Biochemist: An arginine in a loop of the target, a CheW-like domain-containing protein from Sphingomonadaceae, meets a cluster of acidic side chains on this 66-residue minibinder.

The target sequence is MNELLLIVVIAGERIALRSGDVQSVIELDLLAPVPCAPDHVAGLSALRSRVLTVIDCQCALGLGMAPNREAGAPAAVIDHDGHAYALLLDGIRNVTEARSAPGPVRTRMGGNWAGMSHGMVETDEGPVLLLDVGTVIAGPREVRAA

The starting binder is MSRKKLTKEQVDELYDKLASAGSAAGFNIKKFKETGDVETLEDVADFLEDNPEFAEELAIIKAYLA

Structure prediction before any mutation:
């Protein structure tokens, strides 16, 4: 059995998330900015009784703040290290199967994408970058070193 | 019949209908079918609250969650 991938768009690029990493996909009910949070932390949202830390994936990748940091934006809900996060997405596409293990990043996307990925995975729709959700949540290296 | 249990047929019907309706709802119901995680099904219900064409499906899900 091949691993299932959720195909999303982040910073204009088709990107894969492991289905096992994603609890669900939602639209944010609200986004409350947090003063003094790292730039890749877009703020807080809520899902019923849970507080979600909203992560700006584009910002975490060093590509500037996402243009859709607002209520109504699509997000992937991730439970990571006992905490709930919402990864901000540009959009959602489809579910597909991984046809390979992750391999070397061979695209011109650069080191920020490579450093925050498990690698490139083959699919029936072509190769796709598999995002490392834990590394994206942690943010750029200078934020994590603090 | 217990309101606290969805039958396999009910889940399969929900999946078939919701997968054609949109990627977010399709992913969420597929995830629920795989894991049985109640929170994922609550996310499906939230999506359906805004889509009146799925009122019957929403009622089934709400009865299960109650």
């Amino acid at each position: 059995m091949n691993e299932l991938l959720l195909i999303v768009v982040i910073a204009g690029e088709r990107i894969a998330l492991r289905s096992g990493d994603v609890q669900s996909v939602i639209e944010l009910d609200l986004l409350a900015p947090v003063p003094c949070a790292p730039d890749h932390v877009a703020g807080l949202s809520a899902l019923r009784s849970r507080v979600l830390t909203v992560i700006d994936c584009q910002c975490a990748l060093g590509l500037g703040m996402a243009p859709n940091r607002e209520a109504g934006a699509p997000a992937a809900v991730i439970d990571h290290d006992g905490h709930a996060y919402a990864l901000l997405l540009d959009g959602i596409r489809n579910v597909t199967e991984a046809r390979s293990a992750p391999g070397p990043v061979r695209t011109r996307m650069g080191g920020n994408w490579a450093g925050m990925s498990h690698g490139m995975v083959e699919t029936d729709e072509g190769p796709v970058l598999l995002l490392d959700v834990g590394t994206v949540i942690a943010g750029p290296r200078e934020v994590r070193a603090a | 019949m217990s309101r606290k249990k969805l039958t396999k047929e009910q889940v399969d019907e929900l999946y078939d209908k919701l997968a054609s309706a949109g990627s977010a709802a399709g992913f969420n119901i597929k995830k629920f079918k795989e894991t049985g995680d109640v929170e994922t099904l609550e996310d499906v219900a939230d999506f359906l609250e805004d889509n009146p064409e799925f009122a019957e499906e929403l009622a089934i899900i709400k009865a299960y969650l109650a």

Structural biologist: That is the target's Arg48, facing binder helix 3, while helix 2 lies against the strands bearing target Val25 and Ile92. Every structure and binding effect here is computed, not measured.

Biochemist: Is the first substitution, A24M, predicted to compromise binding?

Structural biologist: No, it roughly matches the start, which remains the parent sequence. Ala24 in helix 2 touches target Val25. Methionine reaches Ile26 and Glu27 too, without evident benefit.

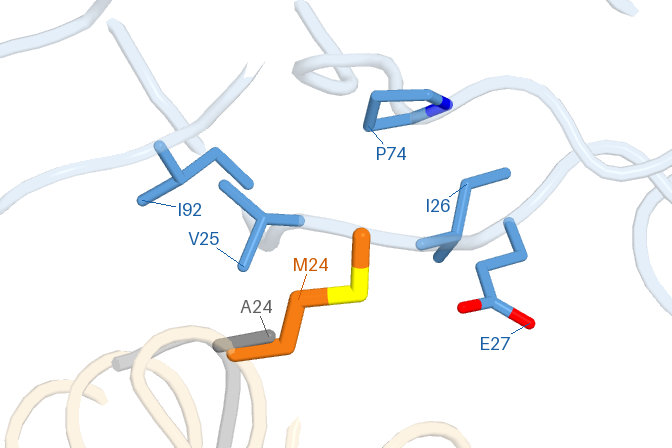
A24M near target Val25, Ile26 and Glu27, with the old side chain gray, the new one orange and target residues blue. Only one of the repeated predictions is pictured each time, with dashes for its possible hydrogen bonds; a bond that most other predictions lack is treated as absent in the text.

Biochemist: Where does a variant combining A24M, D43I and N51D stand in the predictions?

Structural biologist: Far ahead, and it becomes the parent sequence. Asp43 in helix 3 hydrogen-bonds to target Ser24 and pairs with Arg48; isoleucine instead nestles against Ile26 and Leu47. Met24 reaches target Ile92, and binder Phe47 meets Ile26, while Asp51, in a loop, makes no lasting contact. Burying hydrophobic surface probably helps, but this round cannot divide the credit.

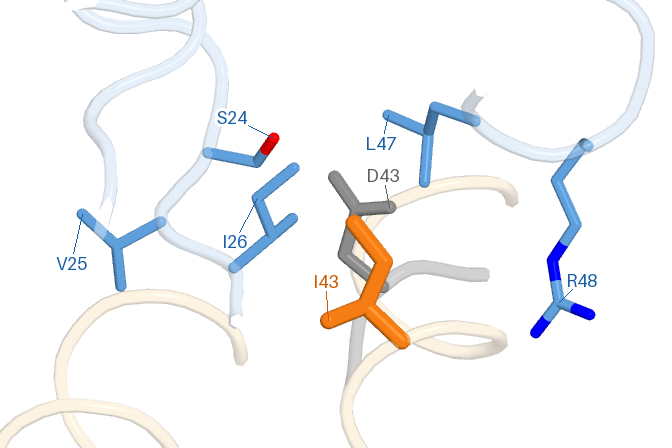
D43I among target Ser24, Ile26, Leu47 and Arg48.

Biochemist: Describe the change in predicted affinity with E39W.

Structural biologist: It falls sharply. Glu39 in helix 3 rests against target Leu47 and forms a salt bridge with Arg50. Tryptophan keeps Leu47 and adds Gln23 and Ser24, but that apparently cannot replace the charge pair.

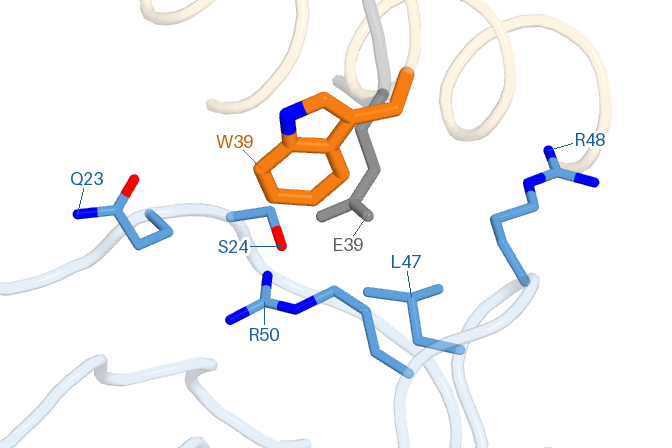
E39W beside target Gln23, Ser24, Leu47 and Arg50.

Biochemist: What does F27L do to computed affinity?

Structural biologist: Lowers it greatly. Phe27 in helix 2 spans target Leu6, Val22, Ser24, Val25 and Val95. Leucine retains only Leu6 and Val25, suggesting that this largely hydrophobic patch needs the breadth of a ring.

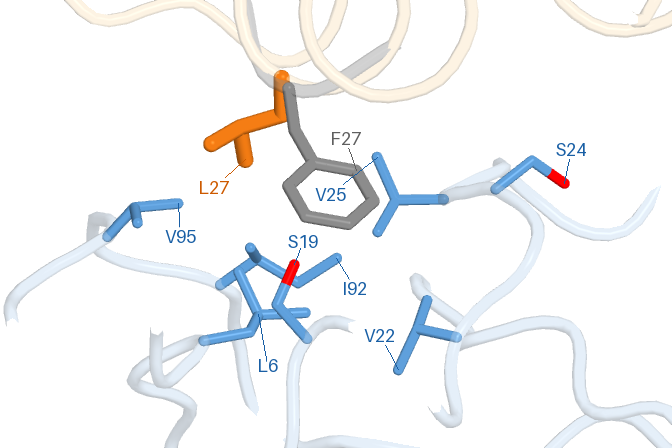
F27L with target Leu6, Val22, Val25 and Val95.

Biochemist: Does E42H improve the modelled binding?

Structural biologist: It appears not; little changes, so Glu42 stays. This helix 3 glutamate forms a salt bridge with target Arg48. Histidine lies against the arginine and hydrogen-bonds to it, which seems a fair exchange.

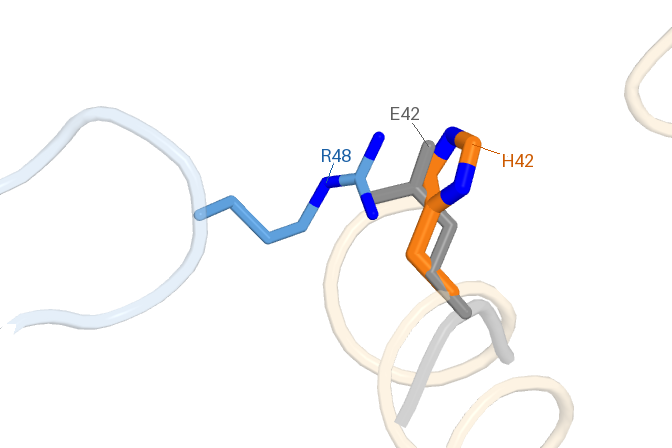
E42H next to target Arg48.

Biochemist: Would you expect S23P to loosen the binder's hold?

Structural biologist: No, the predicted hold tightens, and Pro23 joins the parent sequence. Ser23 in helix 2 only grazes target Ile92 and Arg93. Proline settles against Ile92, and neighboring Met24 gains target Pro74. A compact nonpolar ring plausibly suits that isoleucine better than a hydroxyl does.

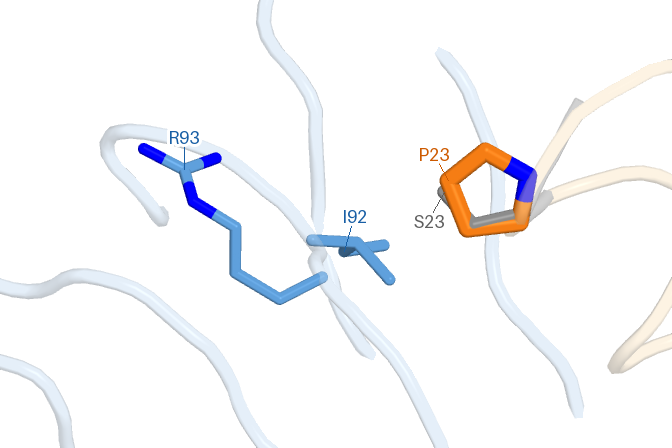
S23P near target Ile92 and Arg93.

Biochemist: Does I43D compromise predicted binding?

Structural biologist: Yes, severely. Aspartate recovers its bonds to target Ser24 and Arg48 and still touches Ile26, but it loses Leu47, as does binder Glu39. This reversal isolates position 43, supporting isoleucine as a major source of the earlier gain. Stripping water from a carboxylate beside hydrophobic residues may cost more than its bonds repay.

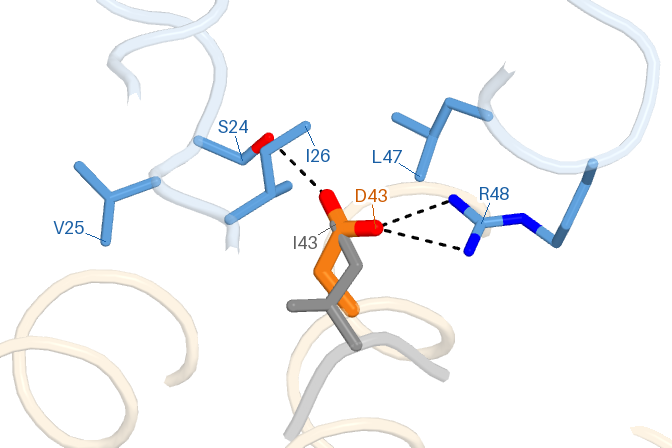
I43D among target Ser24, Ile26, Leu47 and Arg48.

Biochemist: Where do the predictions place K31R relative to the parent sequence?

Structural biologist: Behind it. Lys31 in helix 2 hydrogen-bonds to the target backbone at Ser19 and Val22. Arginine keeps only the Val22 bond, and Met24 loses target Pro74. The charge is unchanged, so lysine's compact tip probably fits these carbonyls better.

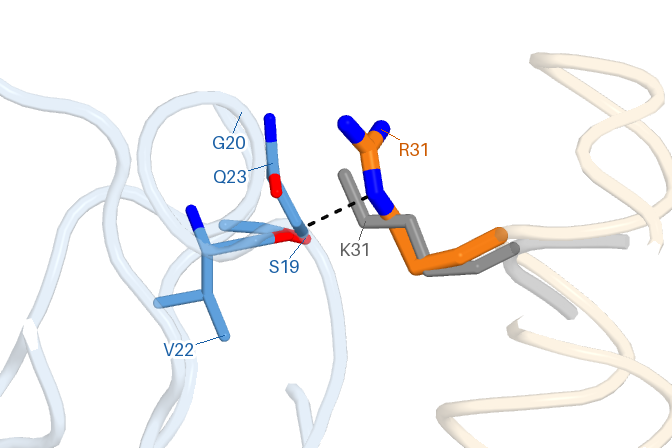
K31R beside target Ser19 and Val22.

Biochemist: How does predicted affinity respond to M24Y, I43A and F47R together?

Structural biologist: It drops steeply. Tyr24 keeps methionine's partners except target Pro74. Ala43 loses Leu47 and only brushes Val25 and Ile26. In helix 3, Arg47 trades phenylalanine's contact with Ile26 for a salt bridge to target Glu27. Uncovering the hydrophobic patch is a likely cause, though no substitution is isolated.

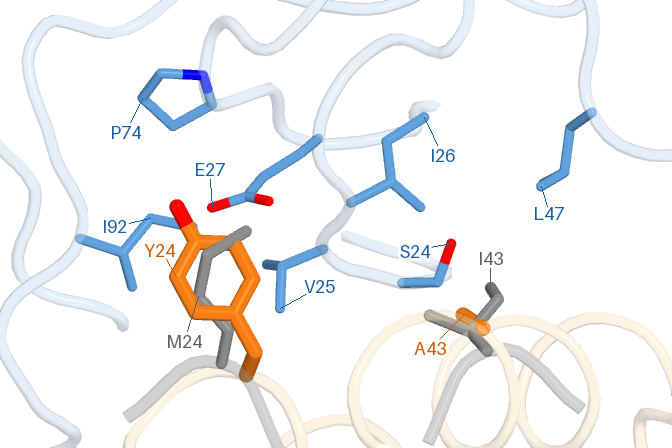
M24Y and I43A with target Val25, Ile26, Leu47 and Pro74.

Biochemist: What does P23W do to the expected affinity?

Structural biologist: Lowers it. Tryptophan leaves target Ile92 to lie along Arg93, Asn94 and Val95, hydrogen-bonding to the Arg93 backbone, while binder Phe47 loses Ile26. Proline's close fit seems worth more than this wider reach.

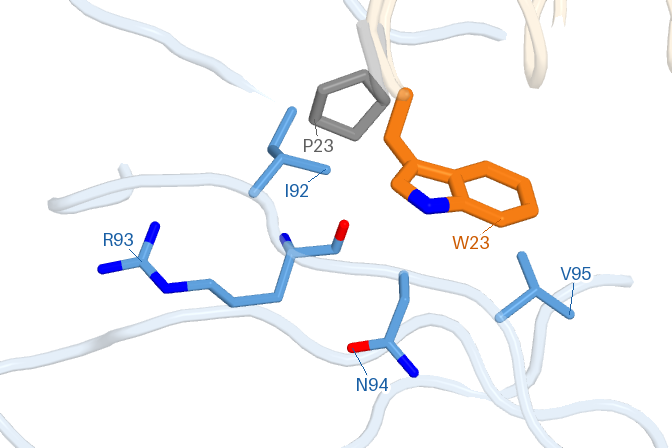
P23W along target Ile92, Arg93, Asn94 and Val95.

Biochemist: Is the binder improved by G26K?

Structural biologist: It appears so in the predictions, and Lys26 enters the parent sequence. Neither residue makes steady contact with the target, so contacts don't explain the gain. Replacing a flexible glycine might stabilize helix 2.

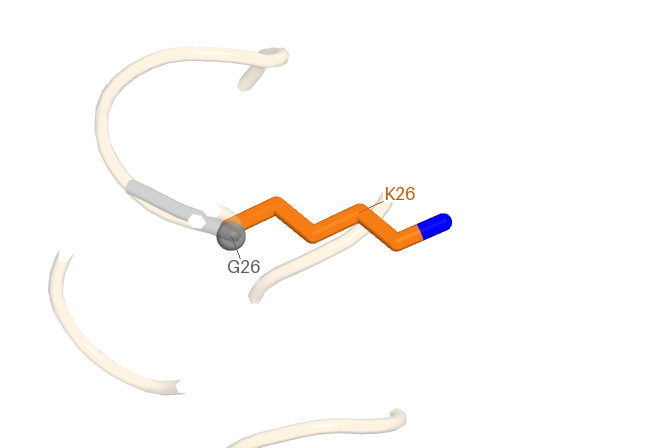
G26K, with no target residue close enough to show.

Biochemist: Would you expect E39Q, E42D and F47N together to loosen the hold?

Structural biologist: Yes, it loosens in the model. Gln39 loses the salt bridge to target Arg50 and the contact with Leu47. Asn47 gives up phenylalanine's partners, Ile26 and Glu27, whereas Asp42 still pairs with Arg48. Either of those losses could be responsible, despite some new contacts along helix 2.

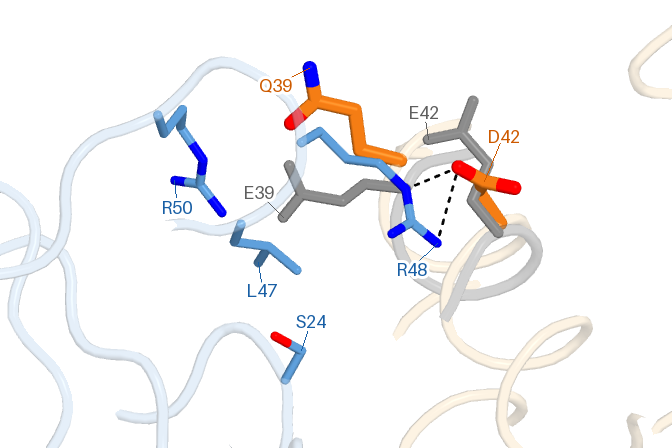
E42D and E39Q near target Leu47, Arg48 and Arg50.

Biochemist: Do M24P, F27Y and K30E compromise computed binding?

Structural biologist: Yes, badly. Pro24 reduces methionine's broad contact to a light touch on target Val25 and Ile92, and may distort helix 2. Tyr27 keeps the ring's partners and adds hydrogen bonds to Ser19 and Val22. Glu30 loses lysine's faint contact with Leu4 and Val95. The blame cannot be assigned to any one of them.

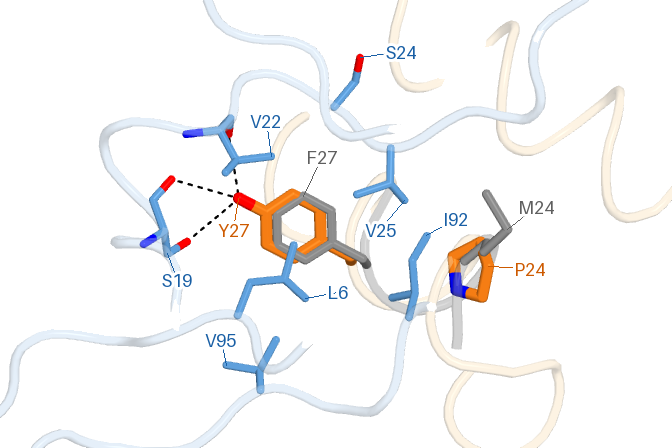
F27Y and M24P with target Ser19, Val22, Val25 and Ile92.

Biochemist: Where does T40N stand against the parent sequence?

Structural biologist: About level in predicted binding, so Thr40 stays. This helix 3 threonine skims target Gln23 and Ser24. Asparagine hydrogen-bonds to the Gln23 backbone, but binder Asn28 stops pressing against Val25, perhaps cancelling any benefit.

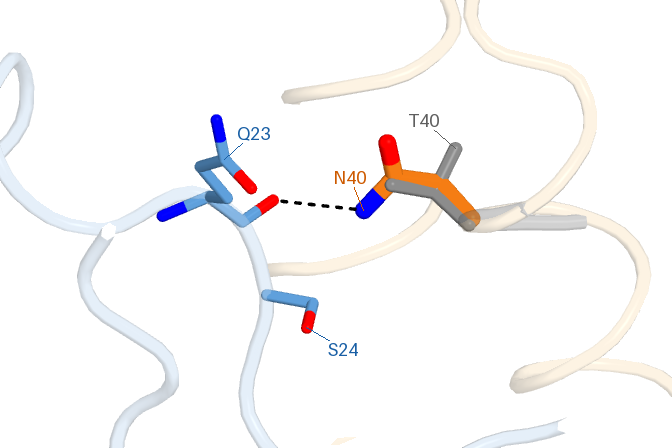
T40N beside target Gln23 and Ser24.

Biochemist: Describe what happens to predicted affinity with R3G.

Structural biologist: It holds about steady, and Arg3 is retained. Neither residue at this loop position near the binder's N-terminus engages the target steadily, which fits the outcome.

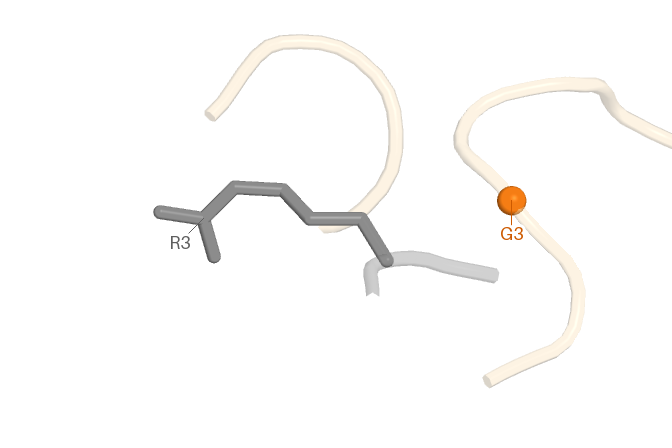
R3G, with the old binder overlaid on the new pose and no target residue near enough to draw.

Biochemist: What do P23M, N28L and K31T do to modelled affinity?

Structural biologist: Lower it drastically, and no reliable binding arrangement emerges, so the new contacts are unknown. In the parent sequence, Pro23 meets target Ile92, Asn28 hydrogen-bonds to the Val25 backbone, and Lys31 to those of Ser19 and Val22. Leucine's side chain cannot hydrogen-bond and threonine is much shorter than lysine, so helix 2 may lose its anchors.

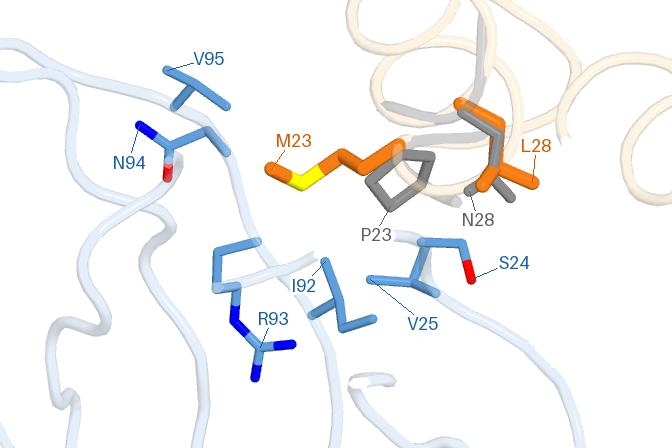
P23M and N28L overlaid on the earlier design's pose, near target Ser24, Val25 and Ile92.

Biochemist: Is the binder improved by S2R, M24A and F27Y?

Structural biologist: It appears not; predicted binding worsens. Binder loop position 2 makes no lasting contact either way. Ala24 loses target Ile26, Glu27 and Pro74, while Tyr27 again bonds to Ser19 and Val22. Methionine may matter more now than in the first round, or the tyrosine hydroxyl may be costly to bury; these variants don't separate the two.

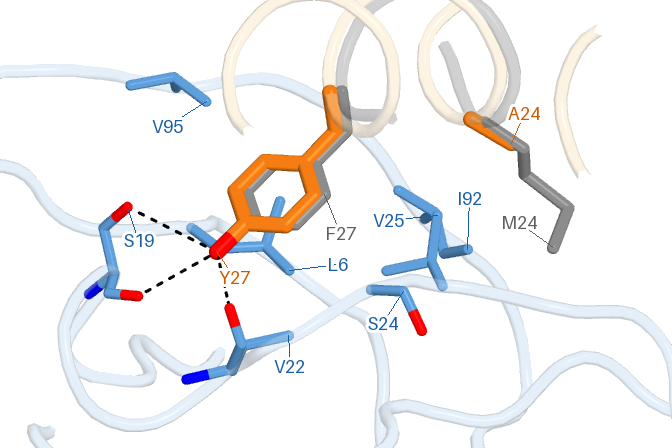
F27Y and M24A with target Ser19, Val22, Val25 and Ile92.

Biochemist: Would you expect E39D, D46E and F47Y to loosen the hold?

Structural biologist: Yes, the predicted hold is far looser. The shorter Asp39 loses target Leu47 and Arg50. In the same helix, the longer Glu46 loses aspartate's salt bridge to Arg48, and Tyr47 comes away from Ile26 and Glu27. Charges are conserved, so geometry probably matters, though the individual effects are unresolved.

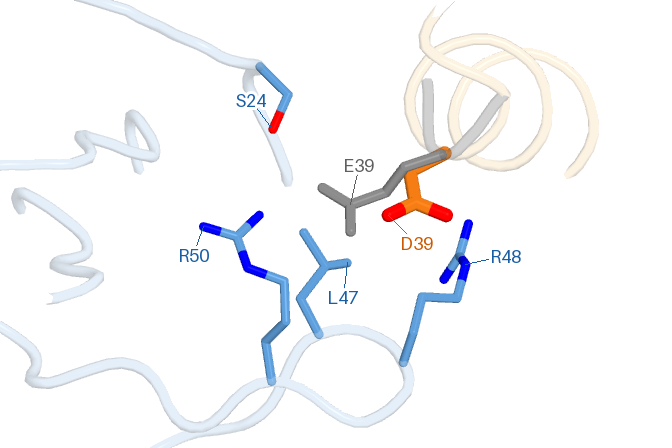
E39D near target Leu47, Arg48 and Arg50.

Biochemist: Which design is best overall?

Structural biologist: The one carrying S23P, A24M, G26K, D43I and N51D. It is predicted to bind far better than the start, with a confidently modelled interface.

Its sequence is MSRKKLTKEQVDELYDKLASAGPMAKFNIKKFKETGDVETLEIVADFLEDDPEFAEELAIIKAYLA

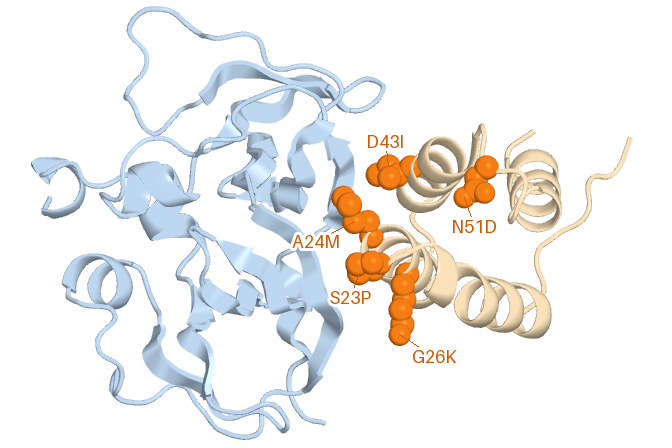
The final complex, with the target pale blue, the binder pale orange and side chains that differ from the start as orange spheres.

Biochemist: What does this target want from a binder?

Structural biologist: The predictions favor hydrophobic cover with well-placed polar groups around it. The clearest preferences are Phe27 over target Leu6, Val22, Val25 and Val95, Ile43 against Ile26 and Leu47, and a compact Pro23 at Ile92. Binder Glu39 supplies an acid that reaches Arg50, and Lys31 an amine for the Ser19 and Val22 backbone. Lys26 is favored without steady target contact.

The evidence is less direct for the binder's nonpolar Met24 and Phe47 around target Ile26, for Asn28 bonding to the Val25 backbone, and for Asp46 pairing with Arg48. Binder positions 40 and 42 tolerate at least one other polar residue each.

The predictions argue against aspartate at binder position 43, leucine at 27, arginine at 31 and tryptophan at 23 or 39. Extra contacts or hydrogen bonds are not expected to help when they displace a close hydrophobic fit.